Client: A phenylalanine sits beside a lysine on one helix of my target, offering an aromatic ring for a binder to pack against. The target is a DUF2513 domain-containing protein from Pseudomonas, and the design is a 63-residue minibinder.

Target: MAQAEASGLTLDDLADPCEKFGVTPQALLNALSISLAECYLQGTLTYAFCDGVLNGLIDAIVDVGMSRDLPQPAFSLYQAFDQGEWRRSDDPPETDPGEKYVKPLVLQIMRKLRD

Starting design: SRRERYAAIGELVAEEHGVAALAAAKEILIPPDDPDSREIAEAILERITDPEDRRRFEELLRQ

Structure prediction before any mutation:
């Protein structure tokens, strides 16, 4: 069972893998989040899978931000996927929150990375 | 499938952020004691395009 999907991860949970592989927690969190976002945009990964992984990472993202700079774009991507978690009462019932709210935000974040 | 989902992540992470970040990401999402760990690592390896990166990823997972 993947720990990120089931119970959430903290900065302490990242320490051993980061030390083992010679990467910072920030680089790891950002690399994962960027990869999820790109796979989501390509249609290779579903909204539900990406949102679930990012929900499992948010505690670690916040932990890093409390002692250092908040990992970006990991945090912005978490916020973007979070927008797909509920349907708005003002939207027609056939509206997919992922298509209407999440995809445009993810595209905007990814474009800024390339600028 | 679970294998295909994580392998898709591997392709993009290795290209943009290096295989060390990919190895750390795989170990966090799929711990070494997970019954699917080896299969997922092999699926990720198949998606890494640079042969040097493939060898490095394989070596890192053996640590």
């Amino acid at each position: 069972m993947a720990q990120a999907e089931a119970s959430g991860l903290t900065l302490d949970d990242l320490a051993d893998p980061c030390e083992k592989f010679g990467v910072t927690p920030q680089a790891l969190l950002n690399a994962l989040s960027i990869s999820l976002a790109e796979c989501y945009l390509q249609g290779t990964l579903t909204y539900a899978f990406c949102d679930g992984v990012l929900n499992g990472l948010i505690d670690a993202i916040v932990d890093v931000g409390m002692s250092r700079d908040l990992p970006q774009p990991a945090f912005s991507l978490y916020q973007a996927f979070d927008q797909g978690e509920w349907r708005r009462s003002d939207d027609p019932p056939e509206t997919d929150p992922g298509e209407k709210y999440v995809k445009p935000l993810v595209l905007q974040i990814m474009r800024k990375l390339r600028d | 499938s679970r294998r295909e989902r994580y392998a898709a992540i591997g392709e993009l992470v290795a290209e943009e952020h290096g295989v060390a970040a990919l190895a750390a990401a795989k170990e966090i999402l799929i711990p070494p004691d997970d019954p699917d760990s080896r299969e997922i690592a092999e699926a990720i390896l198949e998606r890494i395009t640079d042969p040097e990166d493939r060898r490095r990823f394989e070596e890192l997972l053996r640590q």

Consultant: All the structures and binding effects here come from computation, with none measured.

Client: The first candidate is H17L, in the binder's first helix. What does His17 touch?

Consultant: The starting design has no reliable placement on the target, so I can't say. The substitution is predicted to be advantageous, and this becomes the running best. Leu17 rests against target Ala27 and Ala31, whose small nonpolar side chains probably suit leucine better than polar histidine.

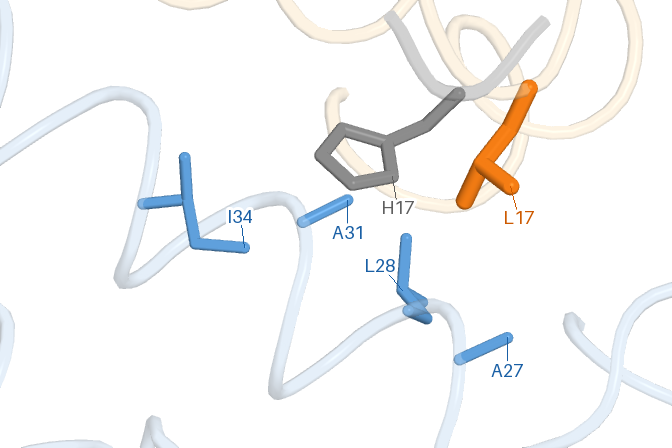
H17L, with the old side chain in gray, the new one in orange, and target Ala27, Leu28, Ala31 and Ile34 in blue. In every panel, a dashed line is a polar contact in that particular model; the text follows the consensus of the predictions, so the two can differ.

Client: What about L12R in the same helix, where Leu12 lies against target Ser35?

Consultant: Predicted binding is about the same, so the running best keeps leucine. Arg12 meets target Ser35 and Glu38 and hydrogen-bonds to Gln42. Elsewhere, binder Glu27 and Gln63 gain contacts with target Pro17 and Lys20, respectively, but these additions bring no clear benefit.

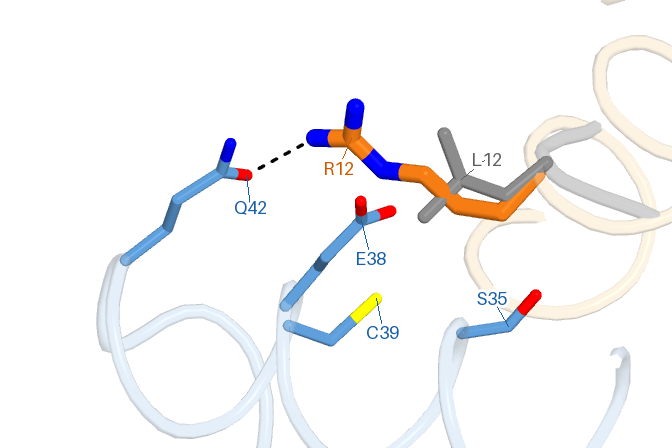
L12R beside target Ser35, Glu38, Cys39 and Gln42.

Client: Leu29, in the binder's second helix, only grazes target Glu5, Ala6, Leu32 and Val53. How does L29I fare?

Consultant: It comes out behind in the prediction and is dropped. The binder's placement becomes uncertain. Isoleucine is just as large but branches nearer the backbone, so shape may matter here.

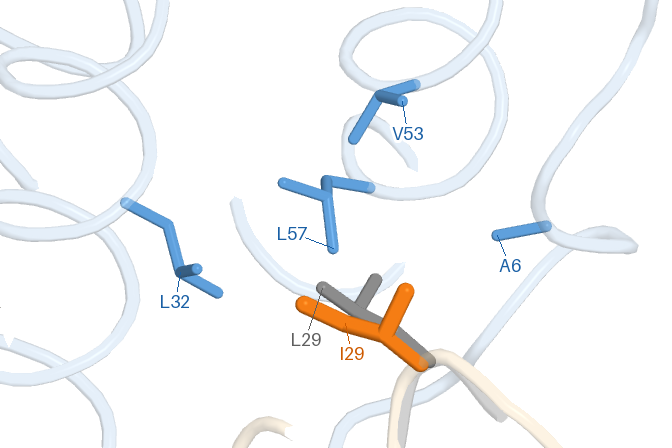
L29I laid onto the earlier design's pose, near target Ala6, Leu32, Val53 and Leu57.

Client: And A24I? Binder Ala24, also in the second helix, sits against target Phe21.

Consultant: Predicted binding is far weaker, so alanine stays. No dependable bound arrangement emerges. I suspect the helix lies too close to the target to fit a bulky branched side chain.

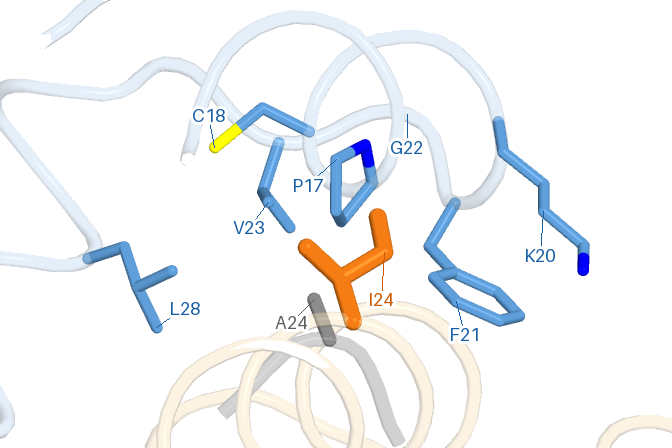
A24I overlaid on the earlier design's pose, among target Pro17, Cys18, Phe21, Val23 and Leu28.

Client: Binder Glu27 lightly brushes target Pro17, Lys20 and Phe21. What does E27A do?

Consultant: It is predicted to be damaging, and we keep glutamate. The candidate can't be placed with confidence. Alanine removes both reach and a negative charge near target Lys20, which may matter more than the light contacts suggest.

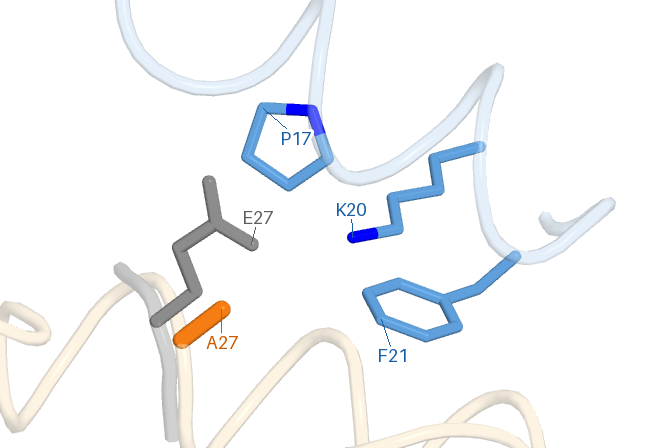
E27A with target Pro17, Lys20 and Phe21.

Client: In the binder's first helix, Tyr6 hydrogen-bonds to target Glu5 and leans on Phe49. What happens with Y6V?

Consultant: That candidate is predicted to bind more weakly and is set aside. Its contacts are uncertain, but valine has neither a hydroxyl nor an aromatic ring, so it plausibly gives up both interactions.

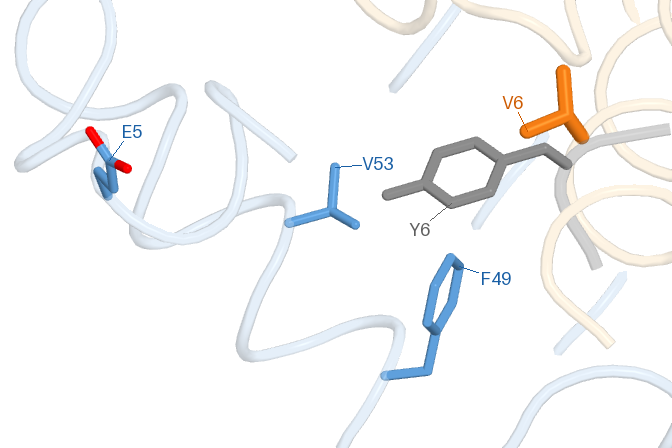
Y6V near target Glu5, Phe49 and Val53.

Client: One turn along, binder Ile9 touches target Leu36, Leu45 and Phe49. How about I9L?

Consultant: Predicted binding is far stronger, and I9L joins H17L in the running best. Leu9 settles against target Ser35 and Leu36. Binder Leu12 gains a backbone hydrogen bond to target Ser35 and packing with Glu38 and Cys39, while binder Ala20 eases off target Phe21. Moving the branch away from the backbone may let the first helix seat better.

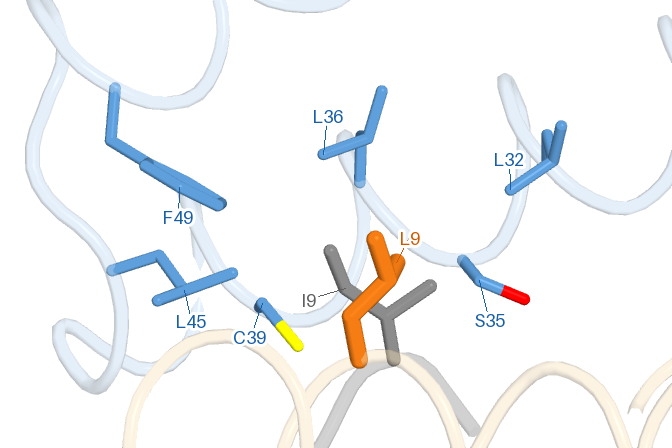
I9L among target Leu32, Ser35, Leu36, Cys39, Leu45 and Phe49.

Client: With binder Leu12 now against target Ser35, Glu38 and Cys39, what does L12R do on this background?

Consultant: It comes out ahead in the prediction and enters the running best. Arg12 loses the backbone hydrogen bond but keeps those packing partners and forms a salt bridge with target Glu38. Since the same substitution was neutral before I9L, I infer that Leu9 positions the helix so the charges can pair.

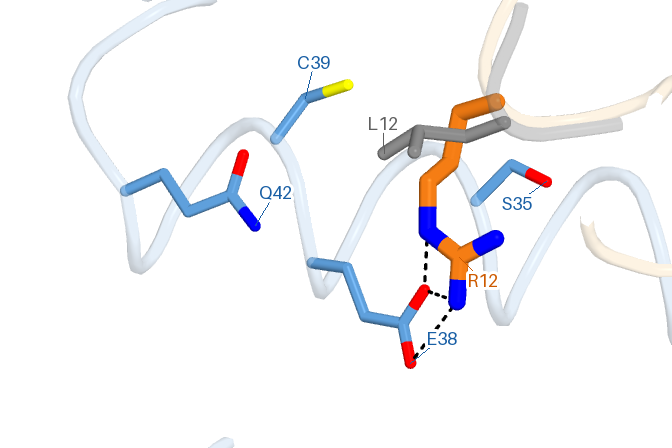
L12R in the Leu9 design, with target Ser35, Glu38, Cys39 and Gln42.

Client: Gln63, at the binder's tail, makes a backbone hydrogen bond to target Lys20. What of Q63S?

Consultant: It is predicted to be tolerated, with no gain, so the running best stands. Ser63 keeps the bond, as one might expect of a backbone interaction, though binder Ala24 loses its contact with target Leu28.

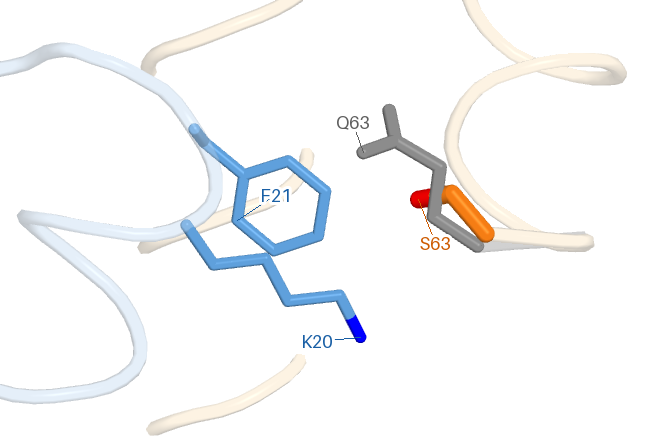
Q63S beside target Lys20 and Phe21.

Client: Ala23, in the binder's second helix, rests on target Phe21. How does A23G compare?

Consultant: Predicted binding is weaker, so Ala23 remains. Glycine hardly reaches the ring, although binder Val13 picks up target Leu32. Removing the methyl group probably costs both packing and helix stability.

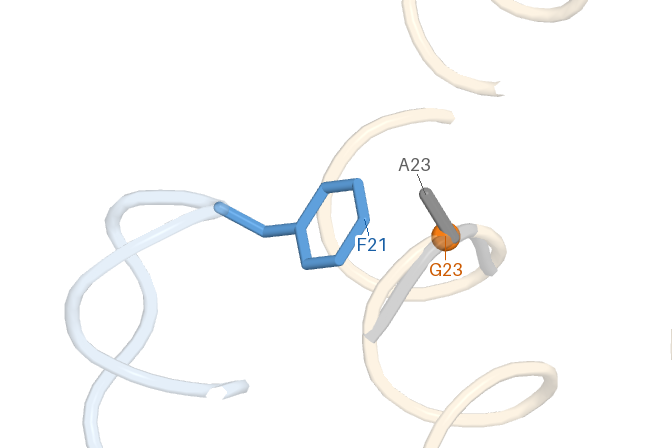
A23G next to target Phe21.

Client: And A25G, where binder Ala25 contacts target Leu32?

Consultant: This falls far behind in the prediction and is discarded. There is no trustworthy pose to inspect. Glycine may leave a gap against that leucine and loosen the second helix.

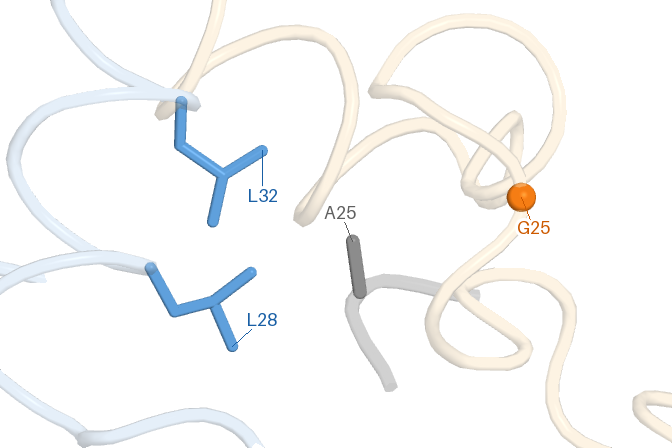
A25G laid onto the earlier design's pose, with target Leu28 and Leu32.

Client: Binder Leu29 now skims target Leu9, Leu32, Val53 and Leu57. What does L29W give?

Consultant: The candidate is predicted to bind much more weakly, and leucine stays. Trp29 presses on target Leu32 and the binder shifts. Its Ala24 and Ile28 gain target Pro17 and Leu28, respectively, but its Arg5 loses target Phe49, its Tyr6 the bond to Glu5, and its Arg12 the packing with Ser35. The large ring seems to lever the first helix out of position.

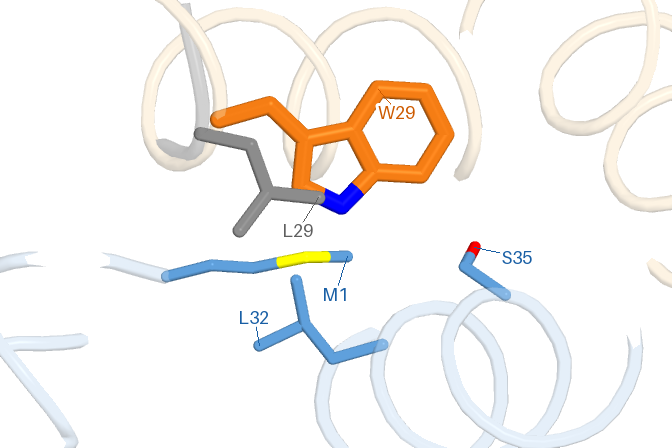
L29W with the old binder laid onto the new pose, near target Met1, Leu32 and Ser35.

Client: How about A24L, with binder Ala24 now touching target Phe21 and Leu28?

Consultant: It is predicted to be severely damaging and isn't kept. The binder finds no convincing placement. Leucine branches differently from isoleucine yet fares similarly, which points toward size as the problem.

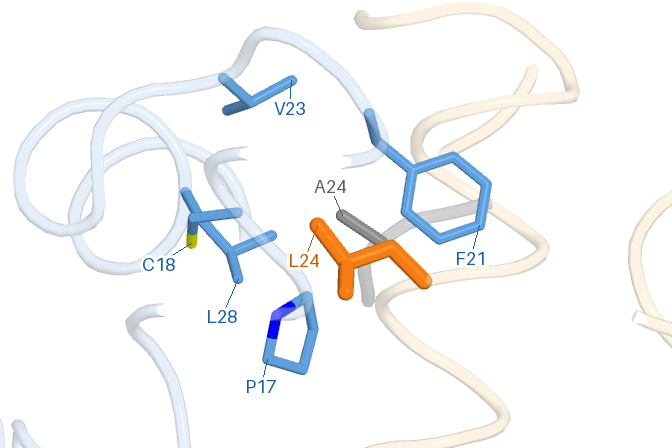
A24L among target Pro17, Cys18, Phe21, Val23 and Leu28.

Client: Ala8, in the binder's first helix, just reaches target Cys39 and Leu45. What does A8V change?

Consultant: Predicted binding is essentially unchanged, as is the running best. Val8 packs against target Leu45, while binder Val13 loses a backbone hydrogen bond to target Ser35. The gain and loss may cancel.

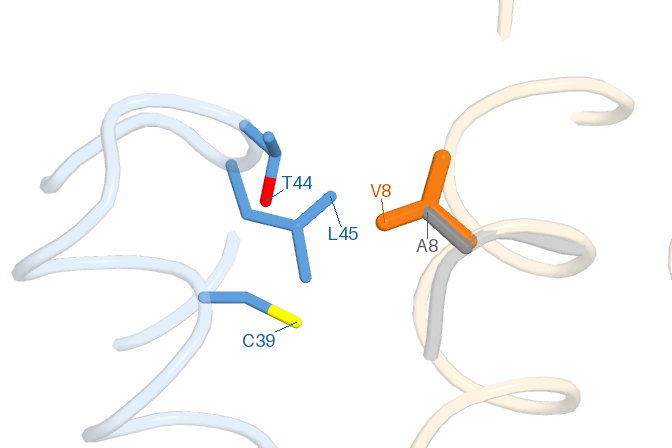
A8V beside target Cys39, Thr44 and Leu45.

Client: Binder Ala20 has only glancing contact with target Phe21 and Val23. And A20E?

Consultant: It comes out level in the prediction and isn't adopted. Glu20 brushes the same residues, so its charge can probably point into solvent.

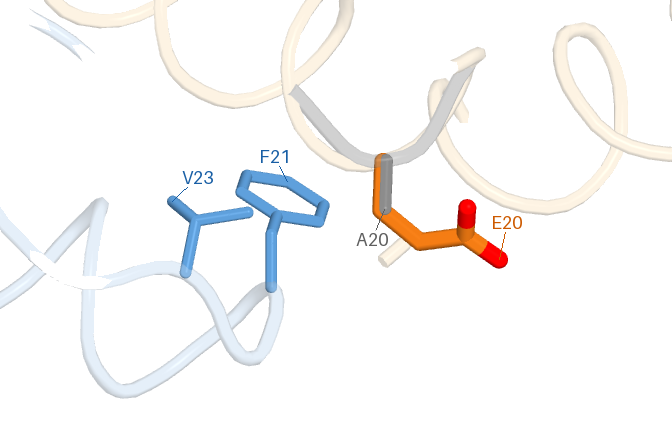
A20E near target Phe21 and Val23.

Client: What about A24M, replacing the binder alanine that meets target Phe21 and Leu28?

Consultant: Predicted binding is much weaker, and Ala24 is retained. No reliable complex appears. Even a flexible, unbranched side chain seems too large for this space, consistent with isoleucine and leucine.

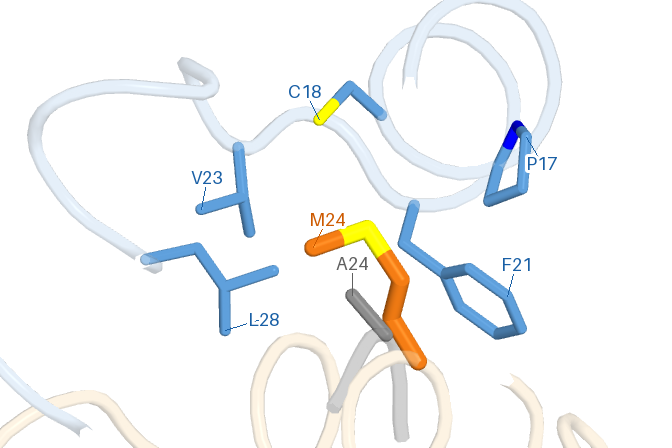
A24M with target Pro17, Cys18, Phe21, Val23 and Leu28.

Client: Binder Tyr6 still bonds to target Glu5 and contacts Phe49. How does Y6V do with Leu9 and Arg12 in the binder?

Consultant: It lands far behind in the prediction, so tyrosine stays. The placement is again uncertain. The improvements along that helix apparently can't replace tyrosine, though valine doesn't tell us whether the ring or the hydroxyl matters more.

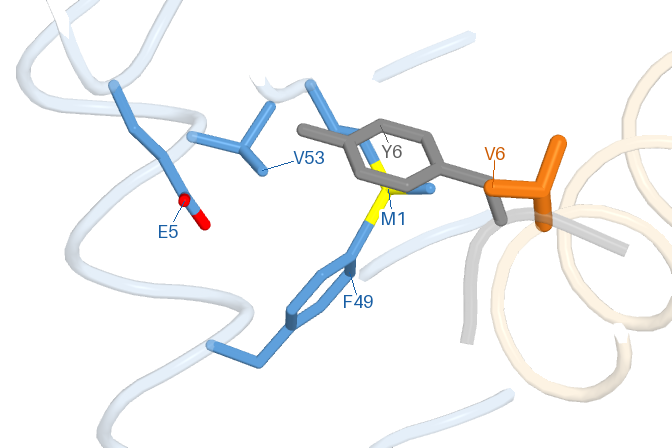
Y6V beside target Met1, Glu5, Phe49 and Val53.

Client: Leu60, in the binder's fourth helix, lies against target Phe21. What follows from L60E?

Consultant: This candidate is predicted to bind more weakly and is left aside. Glu60 still touches the ring, but binder Ala24 loses target Leu28, and binder Gln63 loses its bond to target Lys20. A carboxylate is probably a poorer neighbor for phenylalanine than leucine is.

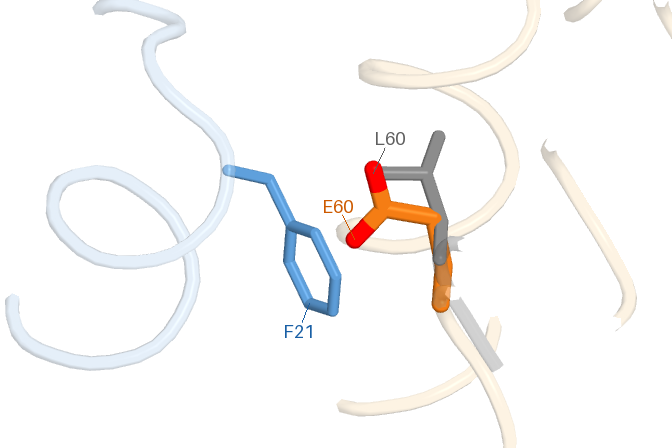
L60E next to target Phe21.

Client: And L29R, given binder Leu29's faint contacts with target Leu9, Leu32, Val53 and Leu57?

Consultant: The substitution is predicted to be highly damaging, leaving the running best as it is. The binder has no well-defined position. A long, charged side chain likely fits badly in those nonpolar surroundings.

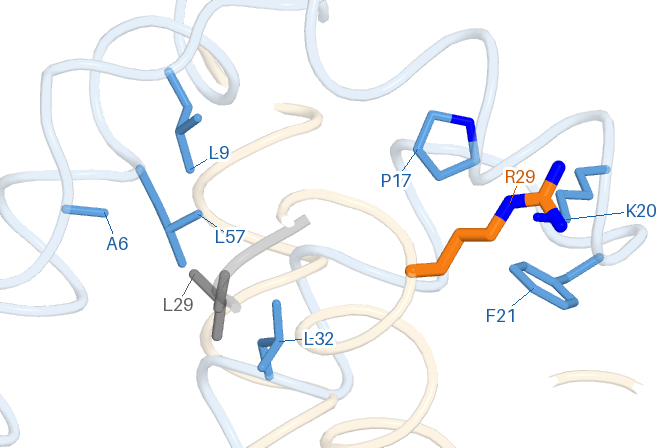
L29R overlaid on the earlier design's pose, with target residues including Leu9, Leu32 and Leu57.

Client: Which design is best overall?

Consultant: The one carrying H17L, I9L and L12R. It is predicted to bind far more tightly than the start, with a confidently modelled interface.

Final design: SRRERYAALGERVAEELGVAALAAAKEILIPPDDPDSREIAEAILERITDPEDRRRFEELLRQ

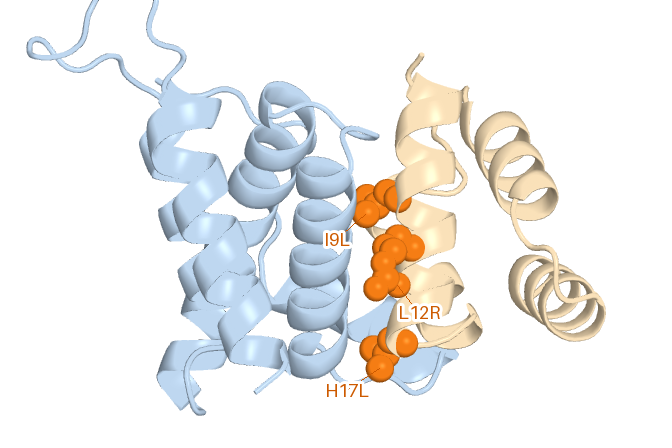
The whole final complex, with the target in pale blue, the binder in pale orange, and the side chains from I9L, L12R and H17L as orange spheres.

Client: So what does this target want from a binder?

Consultant: On the binder's first helix, the predictions favor leucine at 17 against target Ala27 and Ala31, and leucine at 9 against target Ser35 and Leu36. With that Leu9 in place, they favor arginine at 12 to pair with target Glu38. They also favor keeping tyrosine at 6 for target Glu5 and Phe49.

Around target Phe21, they favor binder alanines at 23 and 24 and leucine at 60. The binder's second helix also supplies Ala25 against target Leu32, Glu27 in a salt bridge with target Lys20, and Ile28 against target Leu9, Leu14 and Pro17, although no substitution tests Ile28. At binder position 29, leucine is preferred to isoleucine, tryptophan and arginine despite its light contacts.

Binder positions 8, 20 and 63 each tolerate the one substitution tried. The predictions argue against bulk at 24, glycine at 23 or 25, valine at 6, alanine at 27 and glutamate at 60.